The starting design is a 63-residue minibinder with three helices, set against a HicB-like antitoxin domain-containing protein. The target sequence may represent just one domain of that protein.

Target: MRLVSYTAVFDDSLNNKGEYTVTFPDVAGVVTDGNSFTEAIQNAQEALGLMLYDREELPKVTDQKTIEKANPDKLVTTIATDLDVIKNDVKEVSVKKNTRIPADLAKAAEEKGINFSAVLTEALKKELAKS

Starting design: MKFSTRRAIVLRKQLERLLRKFLERGETKERLEEIVERIIEYSPDDEYREAFREVAKEVLREI

Co-folded model of the target and the binder:
Amino acid sequence: MRLVSYTAVFDDSLNNKGEYTVTFPDVAGVVTDGNSFTEAIQNAQEALGLMLYDREELPKVTDQKTIEKANPDKLVTTIATDLDVIKNDVKEVSVKKNTRIPADLAKAAEEKGINFSAVLTEALKKELAKS
Amino acid sequence: MKFSTRRAIVLRKQLERLLRKFLERGETKERLEEIVERIIEYSPDDEYREAFREVAKEVLREI
């Protein structure tokens, strides 16, 4: 269990009534939304965890009252997430894929102790991010 | 780029969903750029801001 919490800002000025766009002042790259406050909280918890679960250093935590003062016209609340739960959820969706690679390359990689699935996963992520 | 490849994929999906929602409701792409810059202002350092902008530019080009 790795519980962390960060304060989220819920902006309803760009949305239909009761809908929110959610950001975290302390956590770069987390943006989500919800068609209700409850949905926005749930999406924010997931998005926060997905952004943080594999980081070596976590961002600073600014207290909620400071963020409230900076955002007086918006709903502000603190969102908690369990980084170990998110990490385990991501691992549970892996699949086996059979592939062929050149035999000399495979032998050299095995001798160096290279994790084939980790290398393949990282390479695929790079290709998918190009879209 | 500060974002790992995985985080870039996550951010791209989040931004695409959000920005398509606004675009379908009649917001202009210029307005979407303003929204993205507002979100970016909270980034903790310049490298994160630049990576975020790169992802956002790709999303805006494709929607």

The binder's first helix supplies most of the contacts. Its early arginines pair with target Asp54, its middle lies across target Gly29 and Val31, and its later basic residues meet target Glu19 and Asp33. The second helix rests on target Leu14, Thr23 and Pro25, while the following loop and third helix cover target Ala28 and Gly29. All structures and changes in binding described here are computed predictions, and none has been measured.

What happens when binder arginine 38, in the second helix, is changed to lysine?

Prediction: The swap is neither favored nor disfavored by the calculation. Arg38 forms a salt bridge with target Asp11, whereas lysine hydrogen-bonds to target Ser13, and binder Phe52 gains contact with target Val31. The trade appears even. The starting design remains the parent sequence, the best design so far, which changes only when a swap is favored.

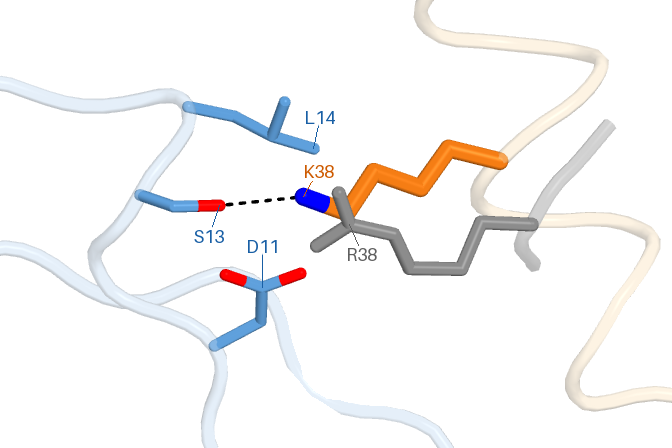
Binder arginine 38 (gray) to lysine (orange), with target Asp11, Ser13 and Leu14 in blue. Dashes in these pictures mark polar contacts in a single prediction; the discussion ignores those that don't recur across predictions.

How does phenylalanine 52 to histidine fare in the binder's third helix?

Prediction: The calculation has no real preference. Phe52 lies against target Gly29, which histidine only grazes, and binder Phe3 also loses that glycine. These contacts seem to contribute little.

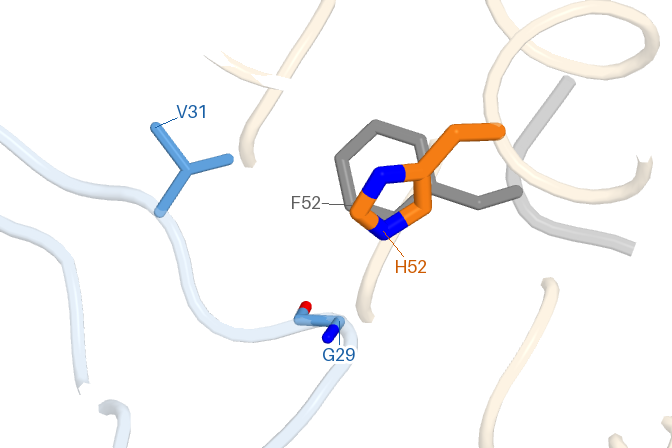
Phenylalanine 52 to histidine, with target Gly29 and Val31.

What follows from phenylalanine 22 to leucine, late in the binder's first helix?

Prediction: This swap is disfavored. The phenylalanine ring rests on target Leu14 and Asn15, but the leucine variant cannot be placed reliably, so its contacts are unknown. Since both side chains are hydrophobic, the ring's size or flat shape may be what matters.

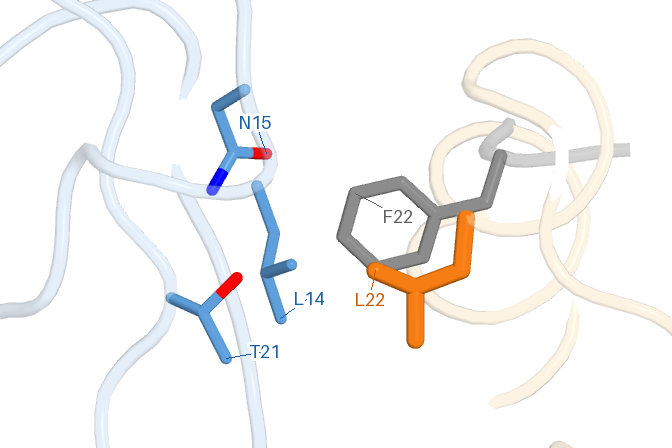
Phenylalanine 22 to leucine, with target Leu14, Asn15 and Thr21.

And if the neighboring binder position goes from lysine 21 to methionine?

Prediction: Methionine is disfavored by the calculation. Lys21 forms salt bridges with target Glu19 and Asp33, and the variant's position on the target is uncertain. Methionine has a similar length but no charge, which probably suits this acidic patch poorly.

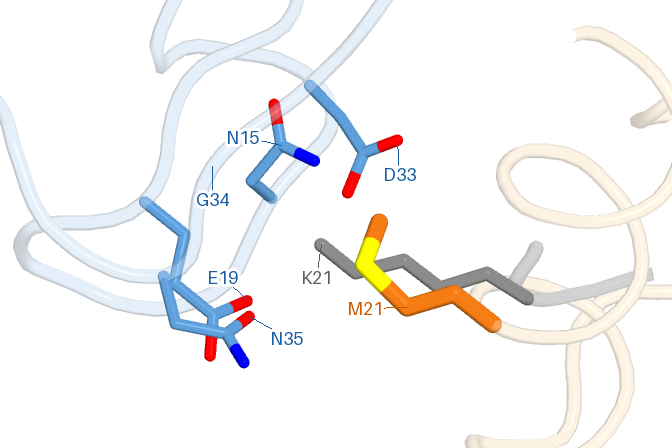
Lysine 21 to methionine, with target Asn15, Glu19 and Asp33.

What is the effect of isoleucine 39 to tyrosine, in the binder's second helix?

Prediction: The variant comes out about level with the parent sequence. Isoleucine sits against target Thr23 and Val31. Tyrosine keeps Val31 and exchanges Thr23 for target Thr21, to which it hydrogen-bonds, while binder Tyr42 gains a hydrogen bond to target Lys74. The site apparently has room for a ring without rewarding it.

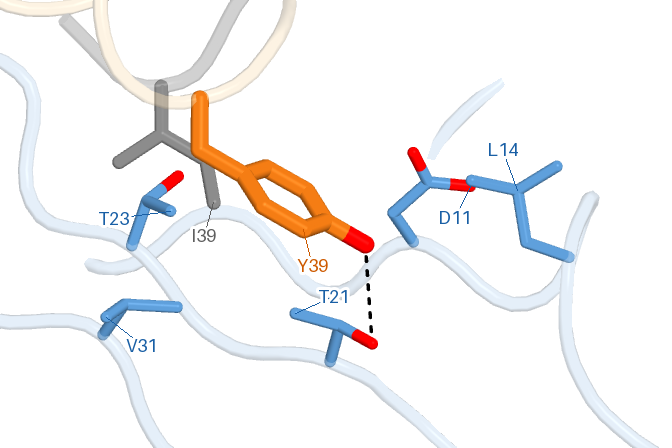
Isoleucine 39 to tyrosine, with target Thr21, Thr23 and Val31.

Near the start of the binder's first helix, what does threonine 5 to aspartate do?

Prediction: Neither residue is favored over the other. Threonine touches target Lys125, and aspartate, despite its complementary charge, finds no lasting partner. New contacts elsewhere, including binder Tyr42 with target Asn71, may offset the loss.

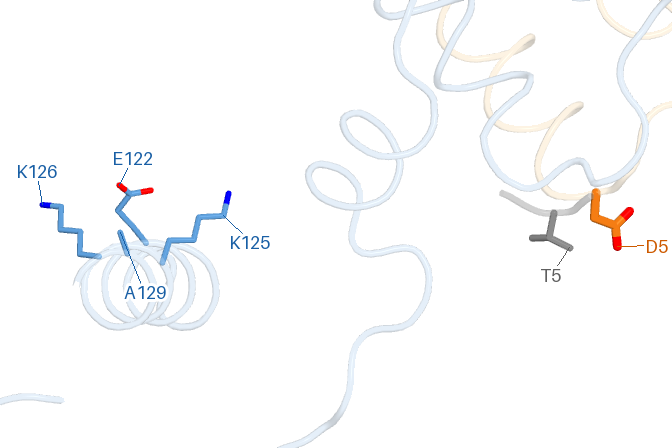
Threonine 5 to aspartate, with target Glu122, Lys125 and Lys126.

At the other end of that helix, what comes of arginine 25 to isoleucine?

Prediction: The calculation disfavors it. Arg25 pairs with target Glu19, and no dependable arrangement emerges for the variant. A short, branched hydrocarbon cannot make that salt bridge, which suggests again that this patch prefers positive partners.

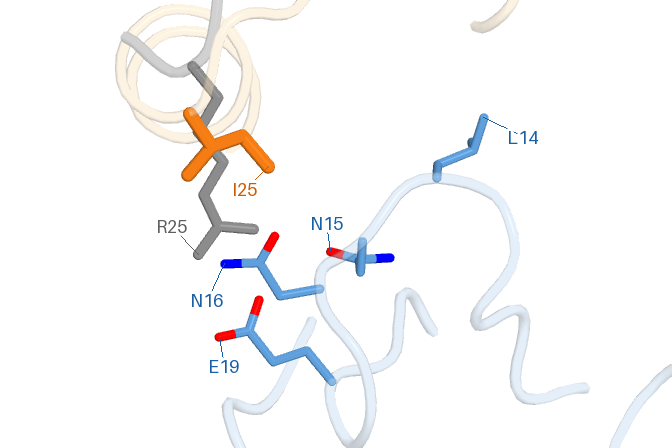
Arginine 25 to isoleucine, overlaid on the earlier design's pose, with target Asn15, Asn16 and Glu19.

How does phenylalanine 3 to leucine, in the binder's opening loop, compare?

Prediction: The calculation is essentially indifferent. Phe3 covers target Ala28 and Gly29, while leucine makes no persistent contact, and binder Phe52 slips off Gly29 too. As in the histidine round, aromatic cover of this target loop looks partly dispensable.

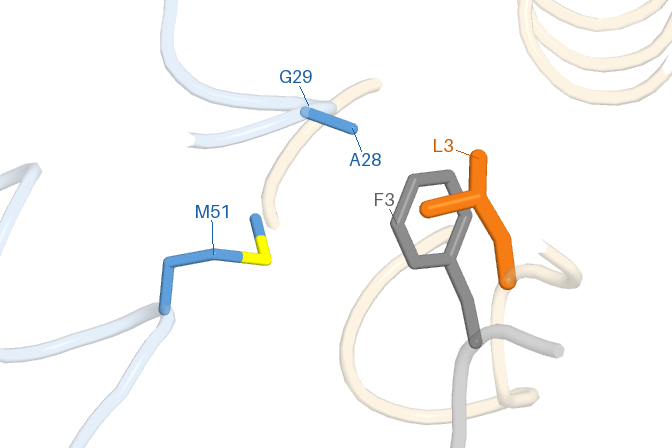
Phenylalanine 3 to leucine, with target Ala28, Gly29 and Met51.

What about arginine 17 to asparagine, midway along the binder's first helix?

Prediction: Little changes either way. Arg17 hydrogen-bonds to target Thr32 and pairs with target Asp33, and the shorter asparagine holds neither. Elsewhere, binder Arg6 loses its bond to the target Leu50 backbone and binder Lys21 its bridge to target Glu19. In possible compensation, binder Val10 meets target Met51 and binder Tyr42 hydrogen-bonds to target Asp11.

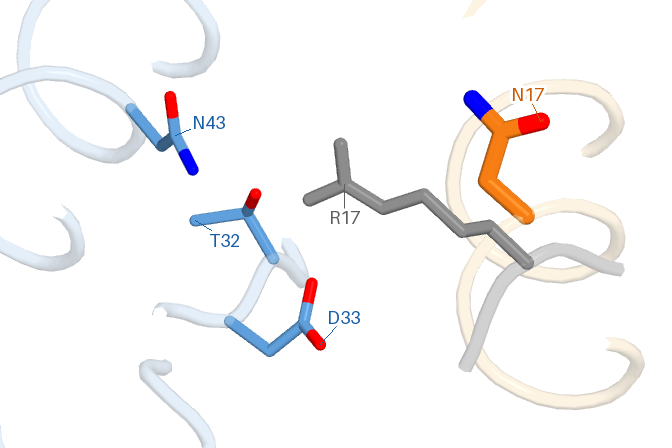
Arginine 17 to asparagine, with target Thr32, Asp33 and Asn43.

One binder position further on, how does leucine 18 to arginine fare?

Prediction: Arginine is disfavored. Leu18 nestles against target Thr21 and Asp33, whereas the variant's placement is too doubtful to read. Although the aspartate offers an opposite charge, a long charged side chain may fit poorly where leucine lies against the target's strands.

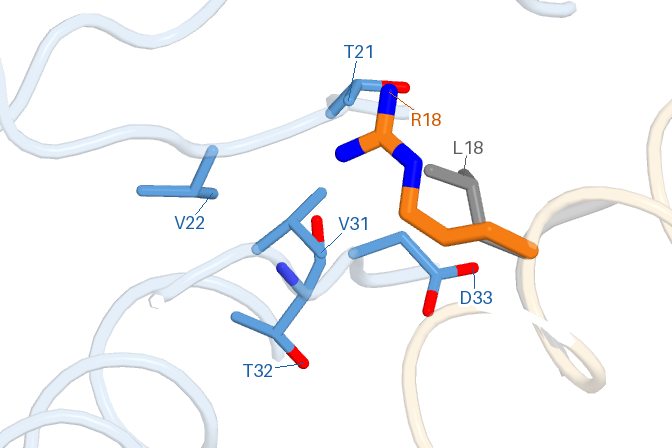
Leucine 18 to arginine, overlaid on the earlier design's pose, with target Thr21, Val31 and Asp33.

What results from changing binder lysine 21 to tyrosine?

Prediction: Tyrosine is disfavored by the calculation. Its contacts cannot be established, but a neutral ring cannot reproduce lysine's salt bridges to target Glu19 and Asp33. With two quite different uncharged replacements disfavored, lost charge is the likeliest explanation.

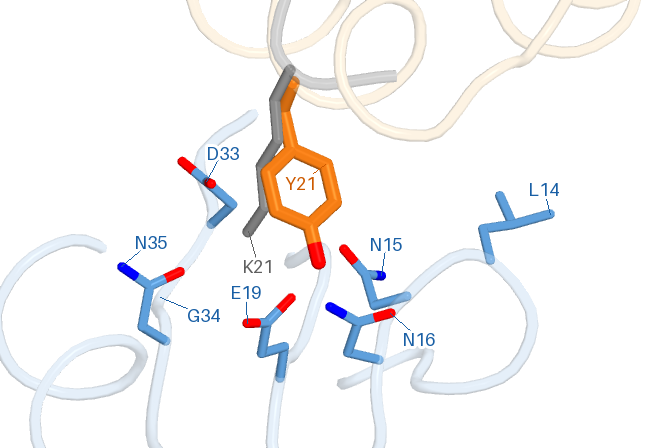
Lysine 21 to tyrosine, overlaid on the earlier design's pose, with target Asn15, Glu19 and Asp33.

In the loop after the binder's second helix, what does serine 43 to asparagine do?

Prediction: The swap is favored and enters the parent sequence. Serine only brushes target Ala28, while the larger amide extends light contact to target Pro25, Val27 and Gly29 as well. Binder Ile39 gains target Thr21, and binder Arg7 loses its hydrogen bond to the target Met51 backbone. Asparagine may fill the space better, though such faint contacts leave the cause unclear.

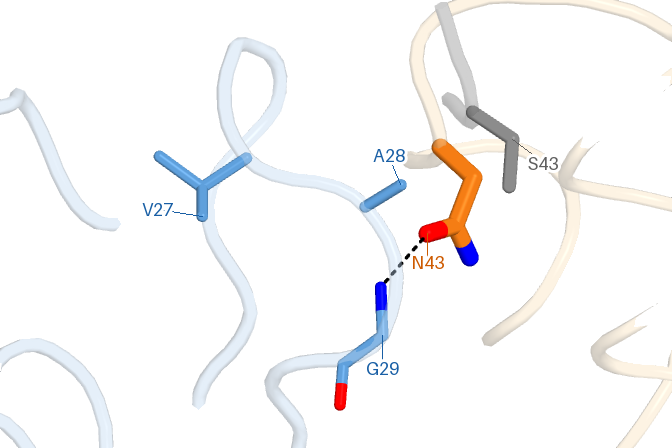
Serine 43 to asparagine, with target Val27, Ala28 and Gly29.

What is the effect of glutamate 27 to phenylalanine, between the binder's first two helices?

Prediction: It is neither favored nor disfavored. Neither side chain stays in touch with the target, so the ring presumably has nothing to cover. Binder Val10 gains contact with target Leu50 and binder Gln14 bonds to target Thr32, without net benefit.

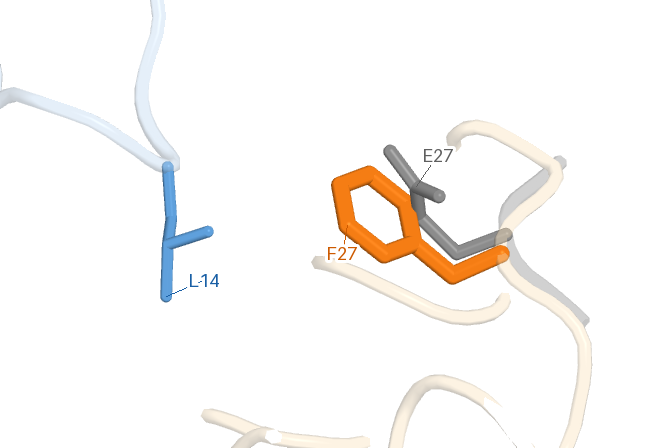
Glutamate 27 to phenylalanine, with target Leu14.

How does glutamate 41 to alanine, in the binder's second helix, turn out?

Prediction: Alanine is strongly favored by the calculation and joins Asn43 in the parent sequence. Neither residue has a lasting target contact, but hydrogen bonds appear from binder Gln14 to target Thr32 and from binder Asn43 to the target Pro25 backbone. The Gln14 bond also appeared in the previous round without benefit, so it is unlikely to explain the gain alone. Alanine may act indirectly, by steadying the helix or removing an unhelpful negative charge.

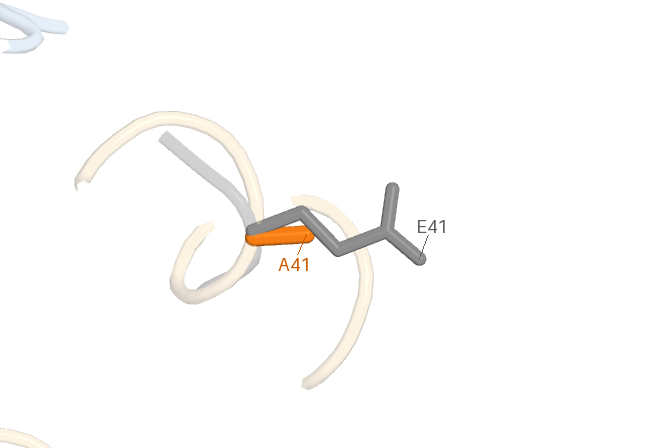
Glutamate 41 to alanine, with no target residue near enough to be drawn.

What follows from aspartate 45 to glutamate, in the loop before the binder's third helix?

Prediction: The two come out about even. Aspartate has no regular partner, while the longer glutamate reaches target Lys60 for a salt bridge. Target Pro25 passes from binder Pro44 to Asn43, and binder Asp46 meets target Ala28. The new ion pair may only repay the cost of shedding water and fixing flexible side chains.

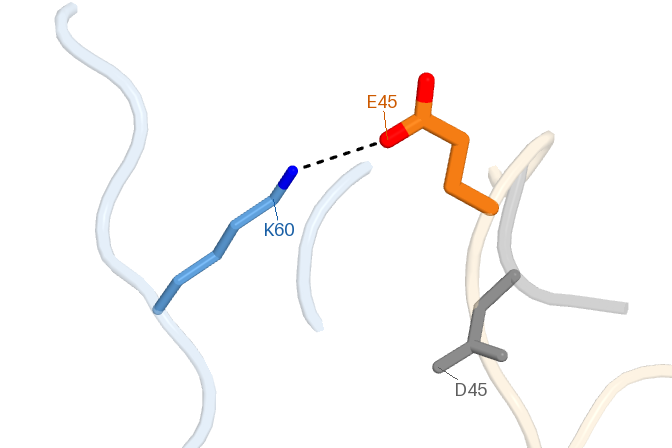
Aspartate 45 to glutamate, with target Lys60.

Back in the binder's first helix, what about leucine 11 to glutamine?

Prediction: The calculation strongly disfavors this swap. Both side chains lie on target Gly29. Binder Gln14 moves its hydrogen bond from target Thr32 to the target Val31 backbone, and binder Pro44 leaves target Pro25. Glycine allows a close approach, so glutamine's amide is plausibly buried without partners in a place that suits a hydrocarbon.

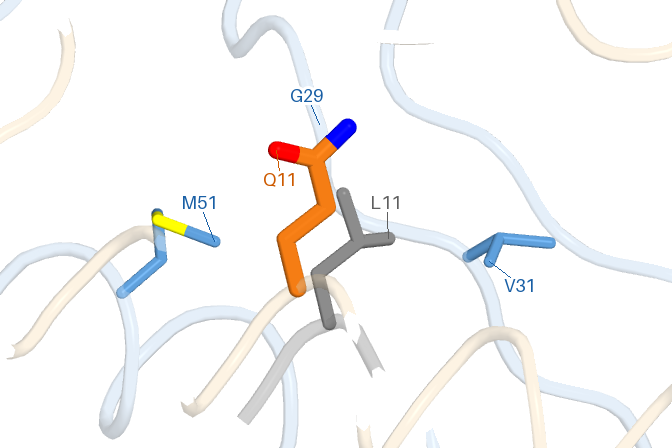
Leucine 11 to glutamine, with target Gly29, Val31 and Met51.

What does proline 44 to lysine do in the loop after the binder's second helix?

Prediction: Lysine is favored and is carried into the parent sequence. Both residues rest on target Pro25, but lysine adds a backbone-to-backbone hydrogen bond with it. Proline lacks the amide hydrogen needed for that bond, so the gain may owe more to the main chain than to the charge. Binder Asn43 gives up its own bond to Pro25, while binder Ile9 and Phe52 gain target Leu128 and Val31, respectively.

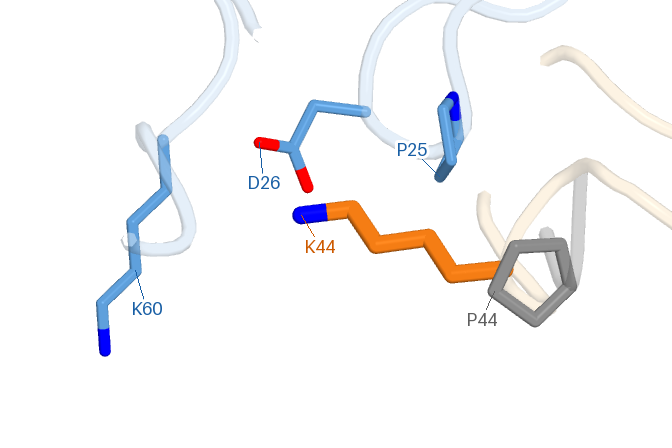
Proline 44 to lysine, with target Pro25, Asp26 and Lys60.

With Lys44 beside it, how does binder aspartate 45 to glutamate fare?

Prediction: Here glutamate is disfavored. Unlike the unengaged aspartate, it touches target Asp26, Ala28 and Pro59, bonds to the Ala28 backbone and pairs with target Arg55. Among other shifts, binder Arg38 loses target Ser13 and Leu14, and binder Ile39 moves from target Thr21 to Thr23. The rearrangement may cost more than the new contacts return, and the earlier neutral result shows that this swap depends on its surroundings.

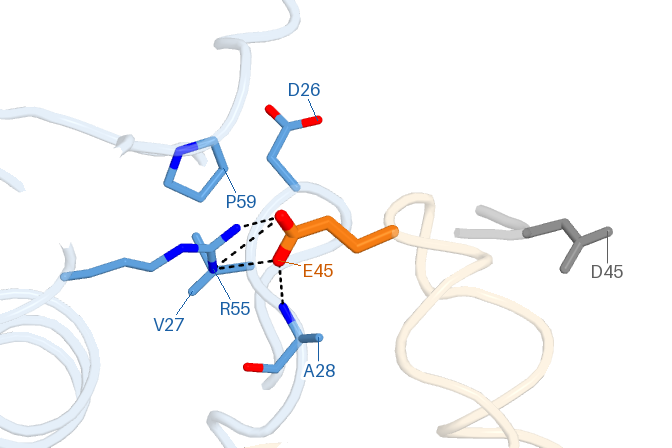
Aspartate 45 to glutamate, the old binder overlaid on the new pose, with target Asp26, Ala28, Arg55 and Pro59.

What comes of arginine 6 to glycine, early in the binder's first helix?

Prediction: Glycine is heavily disfavored by the calculation. Arg6 bonds to the target Leu50 backbone, lies against target Tyr53 and forms a salt bridge with target Asp54. Glycine keeps none of this and may also loosen the helix. Binder Ile9 loses target Leu128, and binder Asn43 loses its bond to the target Phe24 backbone.

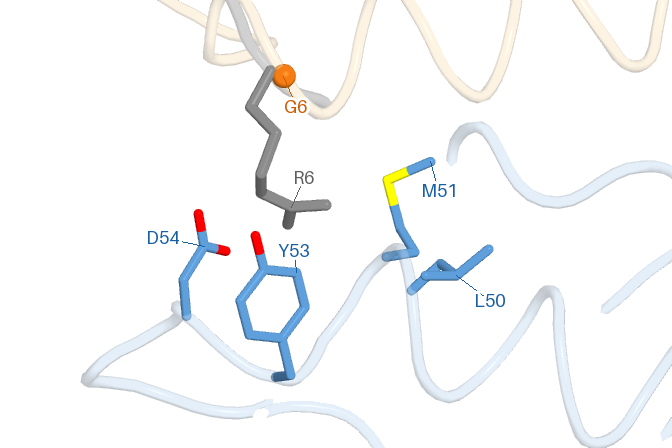
Arginine 6 to glycine, with target Leu50, Met51, Tyr53 and Asp54.

The best design overall carries serine 43 to asparagine, glutamate 41 to alanine and proline 44 to lysine. It is strongly favored over the starting design, and its interface is predicted with confidence.

Final design: MKFSTRRAIVLRKQLERLLRKFLERGETKERLEEIVERIIAYNKDDEYREAFREVAKEVLREI

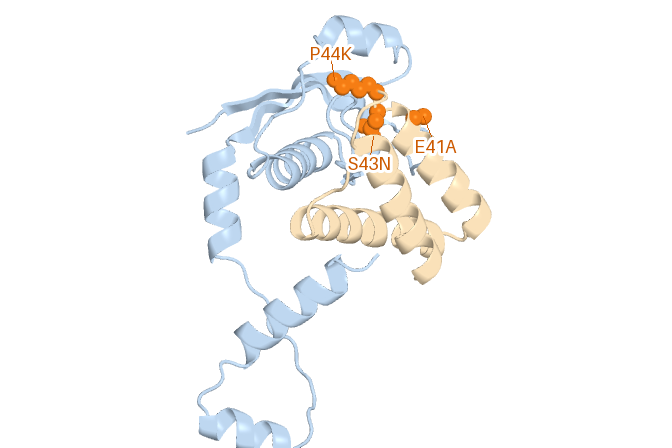
The final complex, with the target pale blue, the binder pale orange and the side chains that differ from the start as orange spheres.

Against this target, the predictions favor an interface carried by the binder's first helix. It needs arginine at position 6 for target Leu50, Tyr53 and Asp54, leucine at 11 over target Gly29, leucine at 18 against the target's strands, and an aromatic ring at 22 on target Leu14. Positive side chains are preferred at 21 and 25, facing target Asp33 and Glu19. Around the end of the second helix, the predictions favor alanine at 41, asparagine at 43 and a residue at 44 whose backbone can donate a hydrogen bond to target Pro25.

Binder positions 3, 5, 17, 27, 38, 39 and 52 each tolerate the one swap tried. The changes to avoid, by these predictions, are stripping the side chain from 6, putting polar or charged groups at 11 or 18, removing the ring at 22, neutralizing 21 or 25, and placing glutamate at 45 beside Lys44.